A nanobody and a PK_C domain-containing protein from Hymenolepididae

The target is a PK_C domain-containing protein from Hymenolepididae, and the binder is a nanobody. Residues are numbered sequentially along each chain shown.
Target sequence: SVVSVVTAGPCCPVIAITRHPQVARHLRAYRGLFPFVYTGEKLESWSEDMDMRINAAVTAARRAGIVHPQNNVIIVTGSIAGSGNTNTMQVFQVS
Starting nanobody, the first parent sequence: EVQLVESGGGVVQPGGSLRLSCVASRITSLIVLMAWYRQTPGNQRDWLATIGLFGGTEYADSVKGRFTVSRDNAKNTVYLQMNSLRPEDTALYYCRDEIFGYWGQGTLVTVSS

In silico complex, binder last:
């Protein structure tokens, strides 16, 4: 889960994408974890939907100063809080 | 110090095709969000197409159905396949990293008979 990753002391920022503000509120308690609430419509195409979520989250993180060129970042999506069902974990080095 | 380098421009007749390439260098990472733009003299740069890390695409109405953007992550390269070219497609074509705002230097496409 994303909580397990943060607890283990990851070497780069972790952005947790959720559609649920209540999940984001709970996740703010973890150091190094940056919850992002995605409010866009779910798209039928998986690749377009995933790209829209990731693009929005990375853009917001850049504007907030937590992502810089050539940083690695961990992006976690899916069911995050309390479920243990994290569907996707992706590691990106942004440019 | 990211460098984006466009290539593949040239002179082509109306109805022809060209494929442009945009190579990201001086980095080992993938570009998360890349877009193609074009510019004619005296005008602002016009957005054409965008491609995300997982292949999600979006196109301006003016090129939809004629232009296709794609990417090859092993080569850290993004392509713009341009078909059914028209004289009004004559422009300087740029790629841009949409997250950080870096521009390439451009590659010229001239469509004339």
């Amino acid at each position: 889960s994303v909580v397990s990753v943060v607890t283990a002391g990851p070497c780069c920022p972790v952005i947790a994408i959720t559609r649920h503000p209540q999940v984001a509120r709970h996740l703010r308690a973890y150091r190094g974890l940056f919850p992002f609430v995605y409010t866009g419509e779910k798209l039928e195409s998986w690749s377009e939907d995933m790209d829209m979520r990731i693009n929005a989250a990375v853009t917001a993180a850049r504007r907030a100063g937590i992502v810089h060129p050539q940083n690695n970042v961990i992006i976690v999506t899916g069911s995050i809080a309390g479920s243990g069902n994290t569907n996707t974990m992706q590691v990106f080095q942004v440019s | 110090e990211v460098q984006l380098v466009e290539s593949g421009g040239g002179v082509v007749q109306p109805g022809g095709s060209l494929r442009l390439s945009c190579v990201a260098s001086r980095i080992t990472s993938l570009i998360v969000l890349m877009a193609w733009y074009r510019q004619t003299p005296g005008n602002q740069r016009d957005w054409l197409a965008t491609i995300g890390l997982f292949g999600g695409t979006e196109y301006a109405d003016s090129v939809k159905g004629r232009f296709t953007v794609s990417r090859d992550n092993a080569k850290n390269t993004v392509y713009l396949q341009m078909n059914s070219l028209r004289p009004e497609d004559t422009a300087l074509y740029y790629c841009r990293d949409e997250i950080f705002g870096y521009w390439g230097q451009g590659t010229l496409v001239t469509v004339s008979s």
Every structure, and every statement here about binding, comes from computer prediction and not from measurement.

Q: What happens with glutamine in place of Leu33 in CDR1 and serine in place of Gly56 in CDR2?

A: This candidate is predicted to bind better than the parent sequence, and both replacements are carried forward. Leu33 of the binder lies against the target's Asn55, and Gln33 stays there. Gly56 offers only a backbone hydrogen bond to the target's Asp51. Ser56 keeps that bond, adds one from its side chain to Asp51, and also touches Glu48. Ile99 loses its contact with Val58. A small hydroxyl probably suits this acidic patch, but the two replacements are not separated.

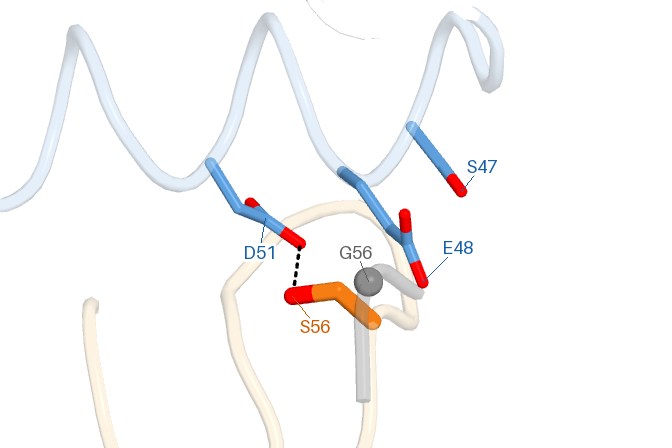
Serine (orange) in place of Gly56 (gray) on the binder, with the target's Ser47, Glu48 and Asp51 in blue. Only one of the repeated predictions is pictured each time, with dashes for its possible hydrogen bonds; only those that persist from model to model count as bonds in the text.

Q: And asparagine in place of Leu30, leucine in place of Gln33 and glycine in place of Ser56?

A: The modelled interaction gets much weaker, so the parent sequence stays. In the parent, Leu30 pairs backbone to backbone with the target's Gln93, Gln33 rests on Asn55, and Ser56 bonds to Asp51. The model finds no reliable placement for the candidate. Losing the Ser56 hydroxyl may contribute, but three replacements arrive together and none can be singled out.

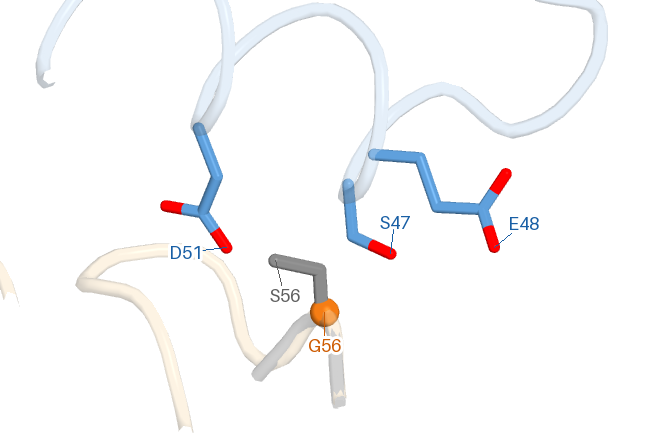
Glycine in place of Ser56, laid onto the earlier design's pose, with the target's Ser47, Glu48 and Asp51.

Q: How does aspartate in place of Gly52, together with tyrosine in place of Ser56, fare in CDR2?

A: It is computed to be strongly unfavorable, and neither replacement is kept. Gly52 only grazes the target's Asp51, while Ser56 bonds to Asp51 and touches Glu48. The prediction no longer settles on a dependable complex. An aspartate at position 52 puts negative charge near the target's own acids, which likely repels, though the larger Tyr56 could equally be at fault.

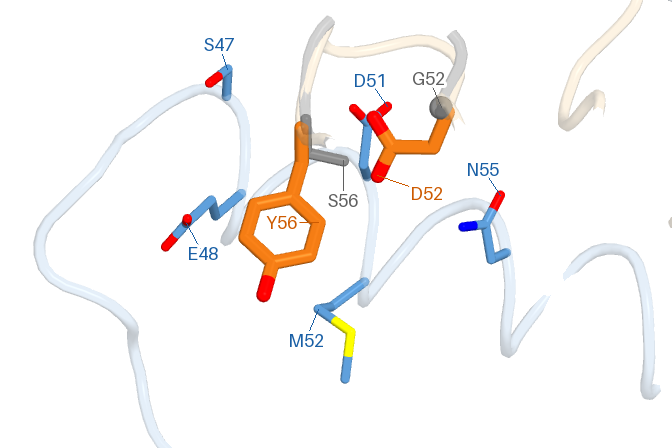
Tyrosine in place of Ser56 and aspartate in place of Gly52, laid onto the earlier design's pose, with the target's Ser47, Glu48, Asp51, Met52 and Asn55.

Q: What if tyrosine takes the place of Ser29 in CDR1 and glutamate the place of Ile99 in CDR3?

A: The candidate is far less likely to bind, by the model, and the parent sequence is unchanged. There, the Ser29 side chain hydrogen-bonds to the target's Asn72 and touches Ser95, while Ile99 uses its backbone to bond to Arg62. No trustworthy pose remains to show what replaces these contacts. Tyrosine is much larger than serine and may not fit as well, but the effect of Glu99 cannot be told apart.

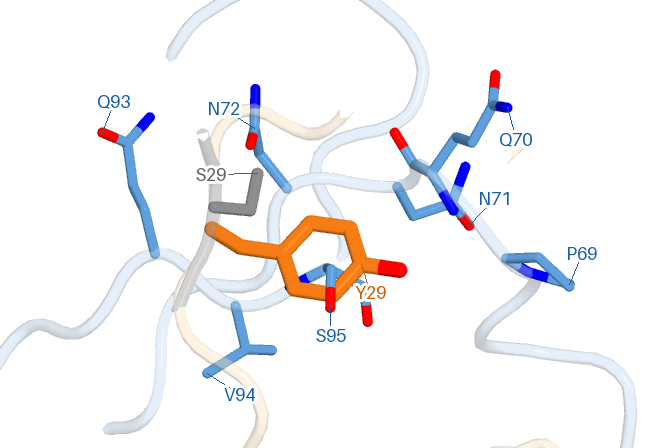
Tyrosine in place of Ser29, laid onto the earlier design's pose, with the target's Pro69, Gln70, Asn71, Asn72, Gln93, Val94 and Ser95.

Q: What do asparagine in place of Leu30 and valine in place of Ile31, neighbors in CDR1, do?

A: They are predicted to bind much better as a pair, and both join the parent sequence. The backbone pairing of residue 30 moves from the target's Gln93 to Ser95, and residue 31 stays only marginally near Ser95. Elsewhere, Glu1 gains a backbone hydrogen bond to Gln70 and packs against it, and Ile27 reaches Ser95, while Phe100 lets go of Ser95. Leu30 was contributing through its backbone, so a polar side chain there probably costs little. The separate shares are unknown.

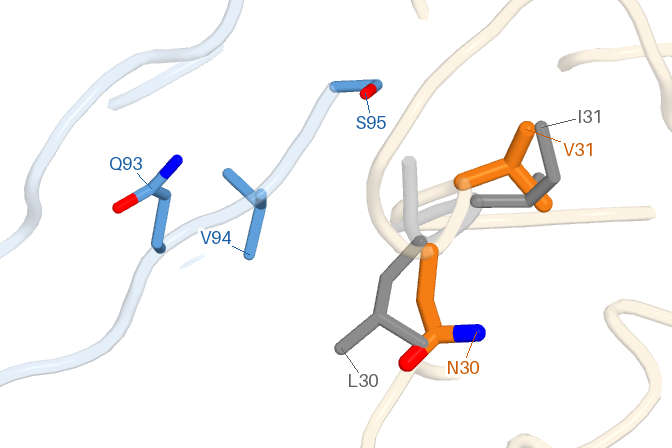
Asparagine in place of Leu30 and valine in place of Ile31, with the target's Gln93, Val94 and Ser95.

Q: Does aspartate in place of Ser29, combined with glycine in place of Ser56, help?

A: No; the modelled interaction gets far weaker, and the parent sequence stands. In it, the Ser29 side chain hydrogen-bonds to the target's Asn72 and Ser95 and to the backbones of Val94 and Ser95, while Ser56 holds Asp51. The candidate yields no well-defined interface. Both replacements remove a hydroxyl that was in use, a plausible cause, but the contacts do not say which loss matters more.

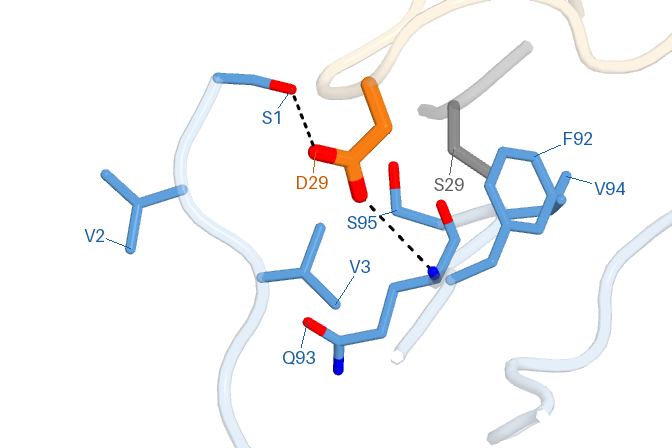
Aspartate in place of Ser29, with the target's Ser1, Val2, Val3, Phe92, Gln93, Val94 and Ser95.

Q: How about aspartate in place of Val32 in CDR1 and leucine in place of Phe54 in CDR2?

A: This is computed to be very unfavorable, and nothing is carried forward. Val32 lies against the target's Val94. Phe54 covers Trp46, Ser47, Met50, Asp51, Ile54 and Phe92, and its backbone bonds to Asp51. The model cannot place the candidate with confidence. A charged side chain beside nonpolar Val94 is a likely problem, but Leu54 is untested on its own.

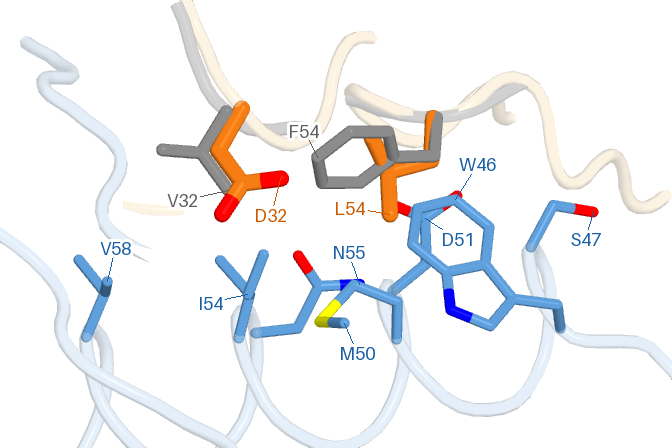
Leucine in place of Phe54 and aspartate in place of Val32, laid onto the earlier design's pose, with the target's Trp46, Ser47, Met50, Asp51, Ile54, Asn55 and Val58.

Q: What follows from serine in place of Ile27, isoleucine in place of Val32 and histidine in place of Gly55?

A: The candidate is predicted to bind worse, and the parent sequence is retained. Ser27 trades packing on the target's Ser95 for a hydrogen bond to it. Ile32 leaves Val94 for Val58 and Phe92. His55 keeps the backbone bond to Asp51. Ser29 gains a bond to the backbone of Gln93 and Leu53 touches Phe92, but Thr28 and Ser29 both lose their hydrogen bonds to Asn72, and Ser29 loses one to the backbone of Ser95. Those lost polar contacts may outweigh the gains.

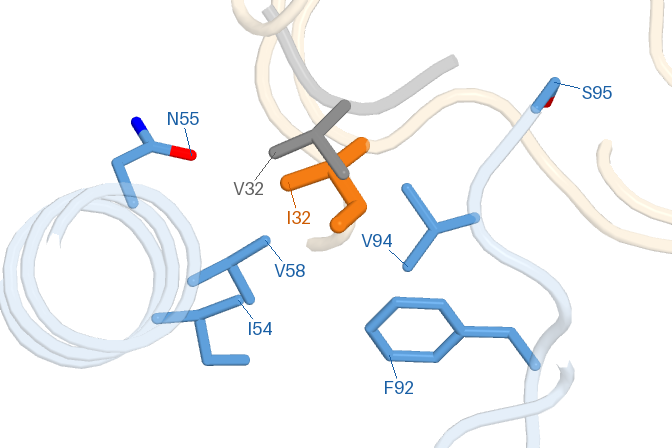
Isoleucine in place of Val32, with the target's Ile54, Asn55, Val58, Phe92, Val94 and Ser95.

Q: And valine in place of Arg26, leucine in place of Ile27 and glutamine in place of Phe100?

A: Binding is less likely, by the model, so these replacements are dropped. Arg26 was barely near the target's Gln70, and Val26 has no steady contact. Leu27 still sits on Ser95. In CDR3, Phe100 covers Arg62, Val67, His68 and Pro69; Gln100 keeps only Arg62 of these, adding Gln70 and a hydrogen bond to its backbone. Val2, Val32 and Tyr102 gain contacts, while Glu1 and Ile99 lose backbone bonds to Gln70 and Arg62. The smaller nonpolar surface at position 100 is a plausible cause.

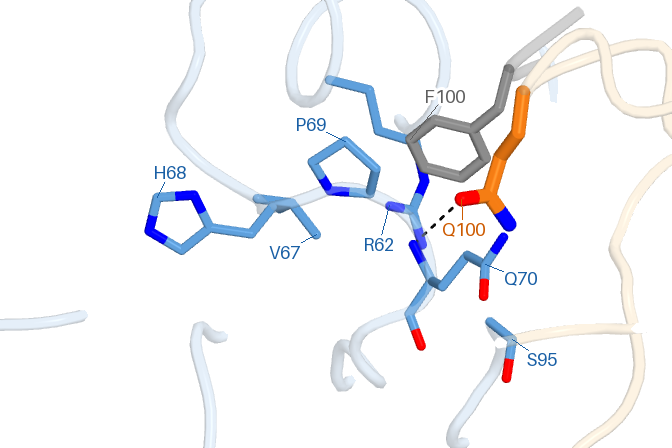
Glutamine in place of Phe100, with the target's Arg62, Val67, His68, Pro69, Gln70 and Ser95.

Q: What is the result of serine in place of Val31, histidine in place of Gln33 and tryptophan in place of Gly52?

A: The modelled interaction becomes much weaker, and the parent sequence is kept. Val31 and Gly52 make only marginal approaches, to the target's Ser95 and Asp51, while Gln33 lies on Asn55. No convincing pose emerges. Tryptophan is a very large substitute for glycine and may not be accommodated, though the other two replacements could share the blame.

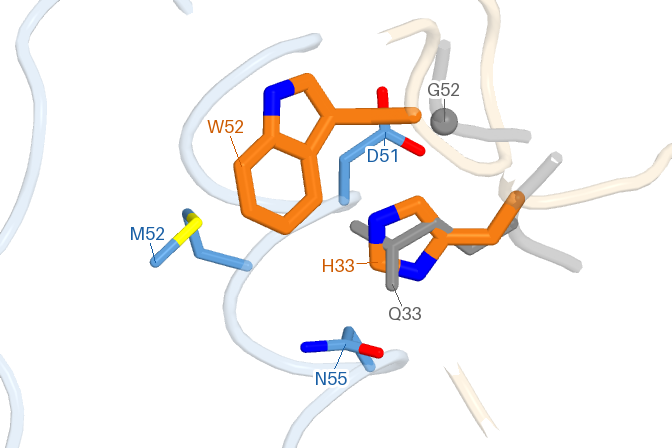
Tryptophan in place of Gly52 and histidine in place of Gln33, with the target's Asp51, Met52 and Asn55.

Q: Could asparagine in place of Ile27 and arginine in place of Ser56 suit the target?

A: The pair is computed to be strongly unfavorable and is not adopted. Ile27 packs on the target's Ser95; Ser56 contacts Glu48 and Asp51. Arginine's positive charge might be expected to attract those acids, yet the model loses its confident complex. Charge therefore does not explain the result; arginine's size might, but neither replacement is isolated.

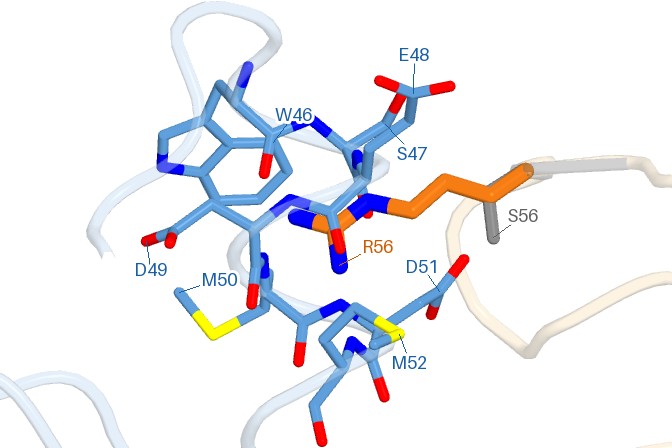
Arginine in place of Ser56, laid onto the earlier design's pose, with the target's Trp46, Ser47, Glu48, Asp49, Met50, Asp51 and Met52.

Q: What of threonine in place of Gln33, leucine in place of Phe54 and tryptophan in place of Phe100?

A: This candidate is predicted to bind better, and all three replacements enter the parent sequence. Thr33 hydrogen-bonds to the target's Asn55, where Gln33 only packed. Leu54 gives up Ile54 but keeps Trp46, Ser47, Met50, Phe92 and Asp51, including the backbone bond. Trp100 holds the same four residues as Phe100: Arg62, Val67, His68 and Pro69. Leu53 gains Phe92 and Val94. Ser29 gains a bond to the Gln93 side chain but loses those to the backbones of Val94 and Ser95, and Glu1 no longer packs on Gln70. Trp100's broad aromatic surface probably suits its site, though no single replacement earns the credit.

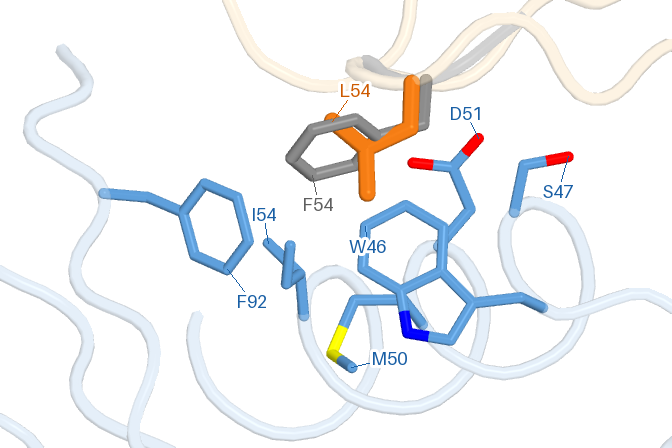
Leucine in place of Phe54, with the target's Trp46, Ser47, Met50, Asp51, Ile54 and Phe92.

Q: Do isoleucine in place of Thr33 and methionine in place of Ile99 change the picture?

A: Yes, for the worse: the candidate is far less likely to bind, by the model, and the parent sequence remains. Thr33 hydrogen-bonds to the target's Asn55; Ile99 packs on Val58 and bonds to Arg62 through its backbone. The candidate has no dependable pose. Isoleucine cannot supply threonine's hydrogen bond, which may matter, but Met99 changes at the same time.

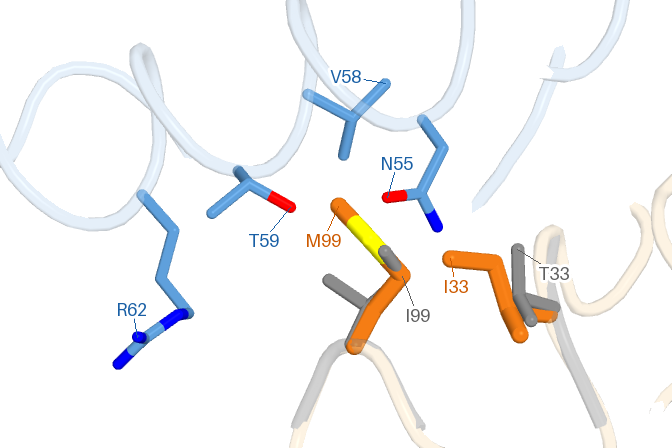
Methionine in place of Ile99 and isoleucine in place of Thr33, laid onto the earlier design's pose, with the target's Asn55, Val58, Thr59 and Arg62.

Q: What about leucine in place of Ser29 and tyrosine in place of Asn30?

A: They are predicted to bind much worse together, and neither is kept. The Ser29 side chain hydrogen-bonds to the target's Asn72 and Gln93, and the backbones of residues 29 and 30 both bond to Ser95. The model offers no firm arrangement for the candidate. Leucine cannot make serine's side-chain hydrogen bonds, a likely handicap, while the part played by Tyr30 stays unclear.

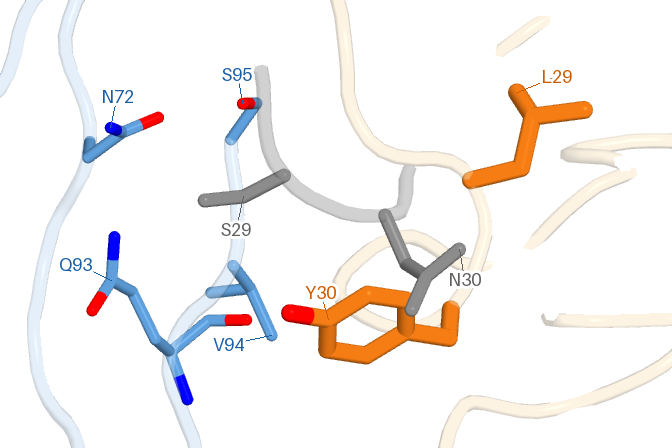
Tyrosine in place of Asn30 and leucine in place of Ser29, laid onto the earlier design's pose, with the target's Asn72, Gln93, Val94 and Ser95.

Q: How do arginine in place of Thr28, methionine in place of Val32 and tyrosine in place of Leu54 perform?

A: As a set they are computed to be highly unfavorable, and the parent sequence is unaltered. Thr28 hydrogen-bonds to the target's Asn72, Val32 touches Val94, and Leu54 covers Trp46, Met50 and Phe92. The prediction gives no secure complex. All three side chains grow larger, which may crowd the interface, but the contacts do not identify a culprit.

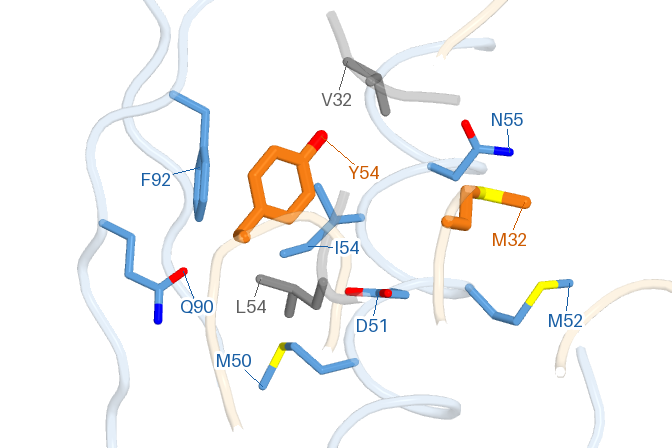
Tyrosine in place of Leu54 and methionine in place of Val32, with the target's Met50, Asp51, Met52, Ile54, Asn55, Gln90 and Phe92.

Q: What comes of glycine in place of Ser29, leucine in place of Thr33 and glutamate in place of Gly101?

A: The modelled interaction gets far weaker, and the parent sequence stays as it is. Ser29 bonds to the target's Asn72 and Gln93, and Thr33 to Asn55; Gly101 has no steady contact. The candidate cannot be placed reliably. Glycine and leucine both lack the hydroxyls they replace, a probable cost, though Glu101 may also contribute.

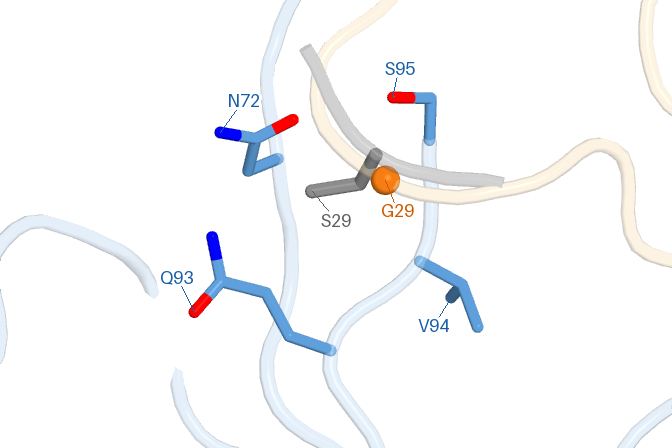
Glycine in place of Ser29, laid onto the earlier design's pose, with the target's Asn72, Gln93, Val94 and Ser95.

Q: Which design is the overall best?

A: It is the candidate with Thr33, Leu54 and Trp100, which also carries Asn30, Val31 and Ser56. It is predicted to bind far better than the starting nanobody, with moderate confidence in its interface.
Best design: EVQLVESGGGVVQPGGSLRLSCVASRITSNVVTMAWYRQTPGNQRDWLATIGLLGSTEYADSVKGRFTVSRDNAKNTVYLQMNSLRPEDTALYYCRDEIWGYWGQGTLVTVSS

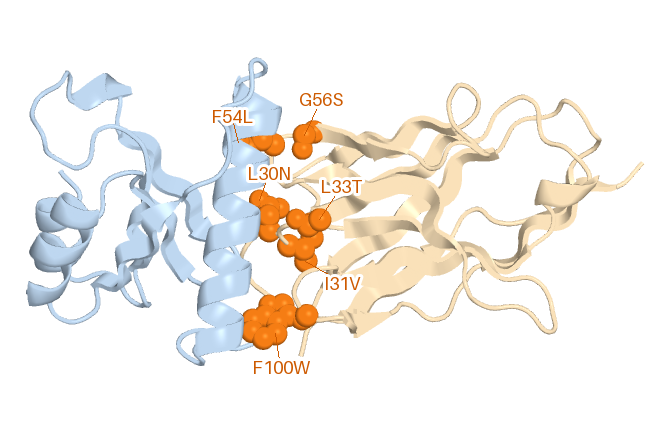
The whole final complex, with the target pale blue, the binder pale orange and the side chains that differ from the start as orange spheres.

Q: What does this target want from a binder?

A: The predictions favor small hydroxyl side chains at two positions. Ser29 serves Asn72 and Gln93, and every candidate that replaces it with tyrosine, aspartate, leucine or glycine fares much worse. Ser56 serves Asp51 beside Glu48, and candidates with glycine, tyrosine or arginine there also fail badly. Each of those carries other replacements, so the pattern is suggestive, not proof.

At position 33, facing Asn55, glutamine and then threonine appear in improved candidates, while later returns to leucine or isoleucine, and a trial of histidine, appear in poor ones. At position 30, asparagine belongs to one failure and one large gain, so its value depends on its company.

Nonpolar surface is favored at position 54, against Trp46, Met50 and Phe92, where phenylalanine and leucine both serve, and at position 100, against Val67, His68 and Pro69, where an aromatic ring looks better than glutamine. Val32 and Ile99 are best left nonpolar and unchanged on present evidence. What to avoid, with the same caution, is bulk or added negative charge at Gly52, and any exchange that gives up the hydrogen bonds to Asn72, Asp51 or Asn55.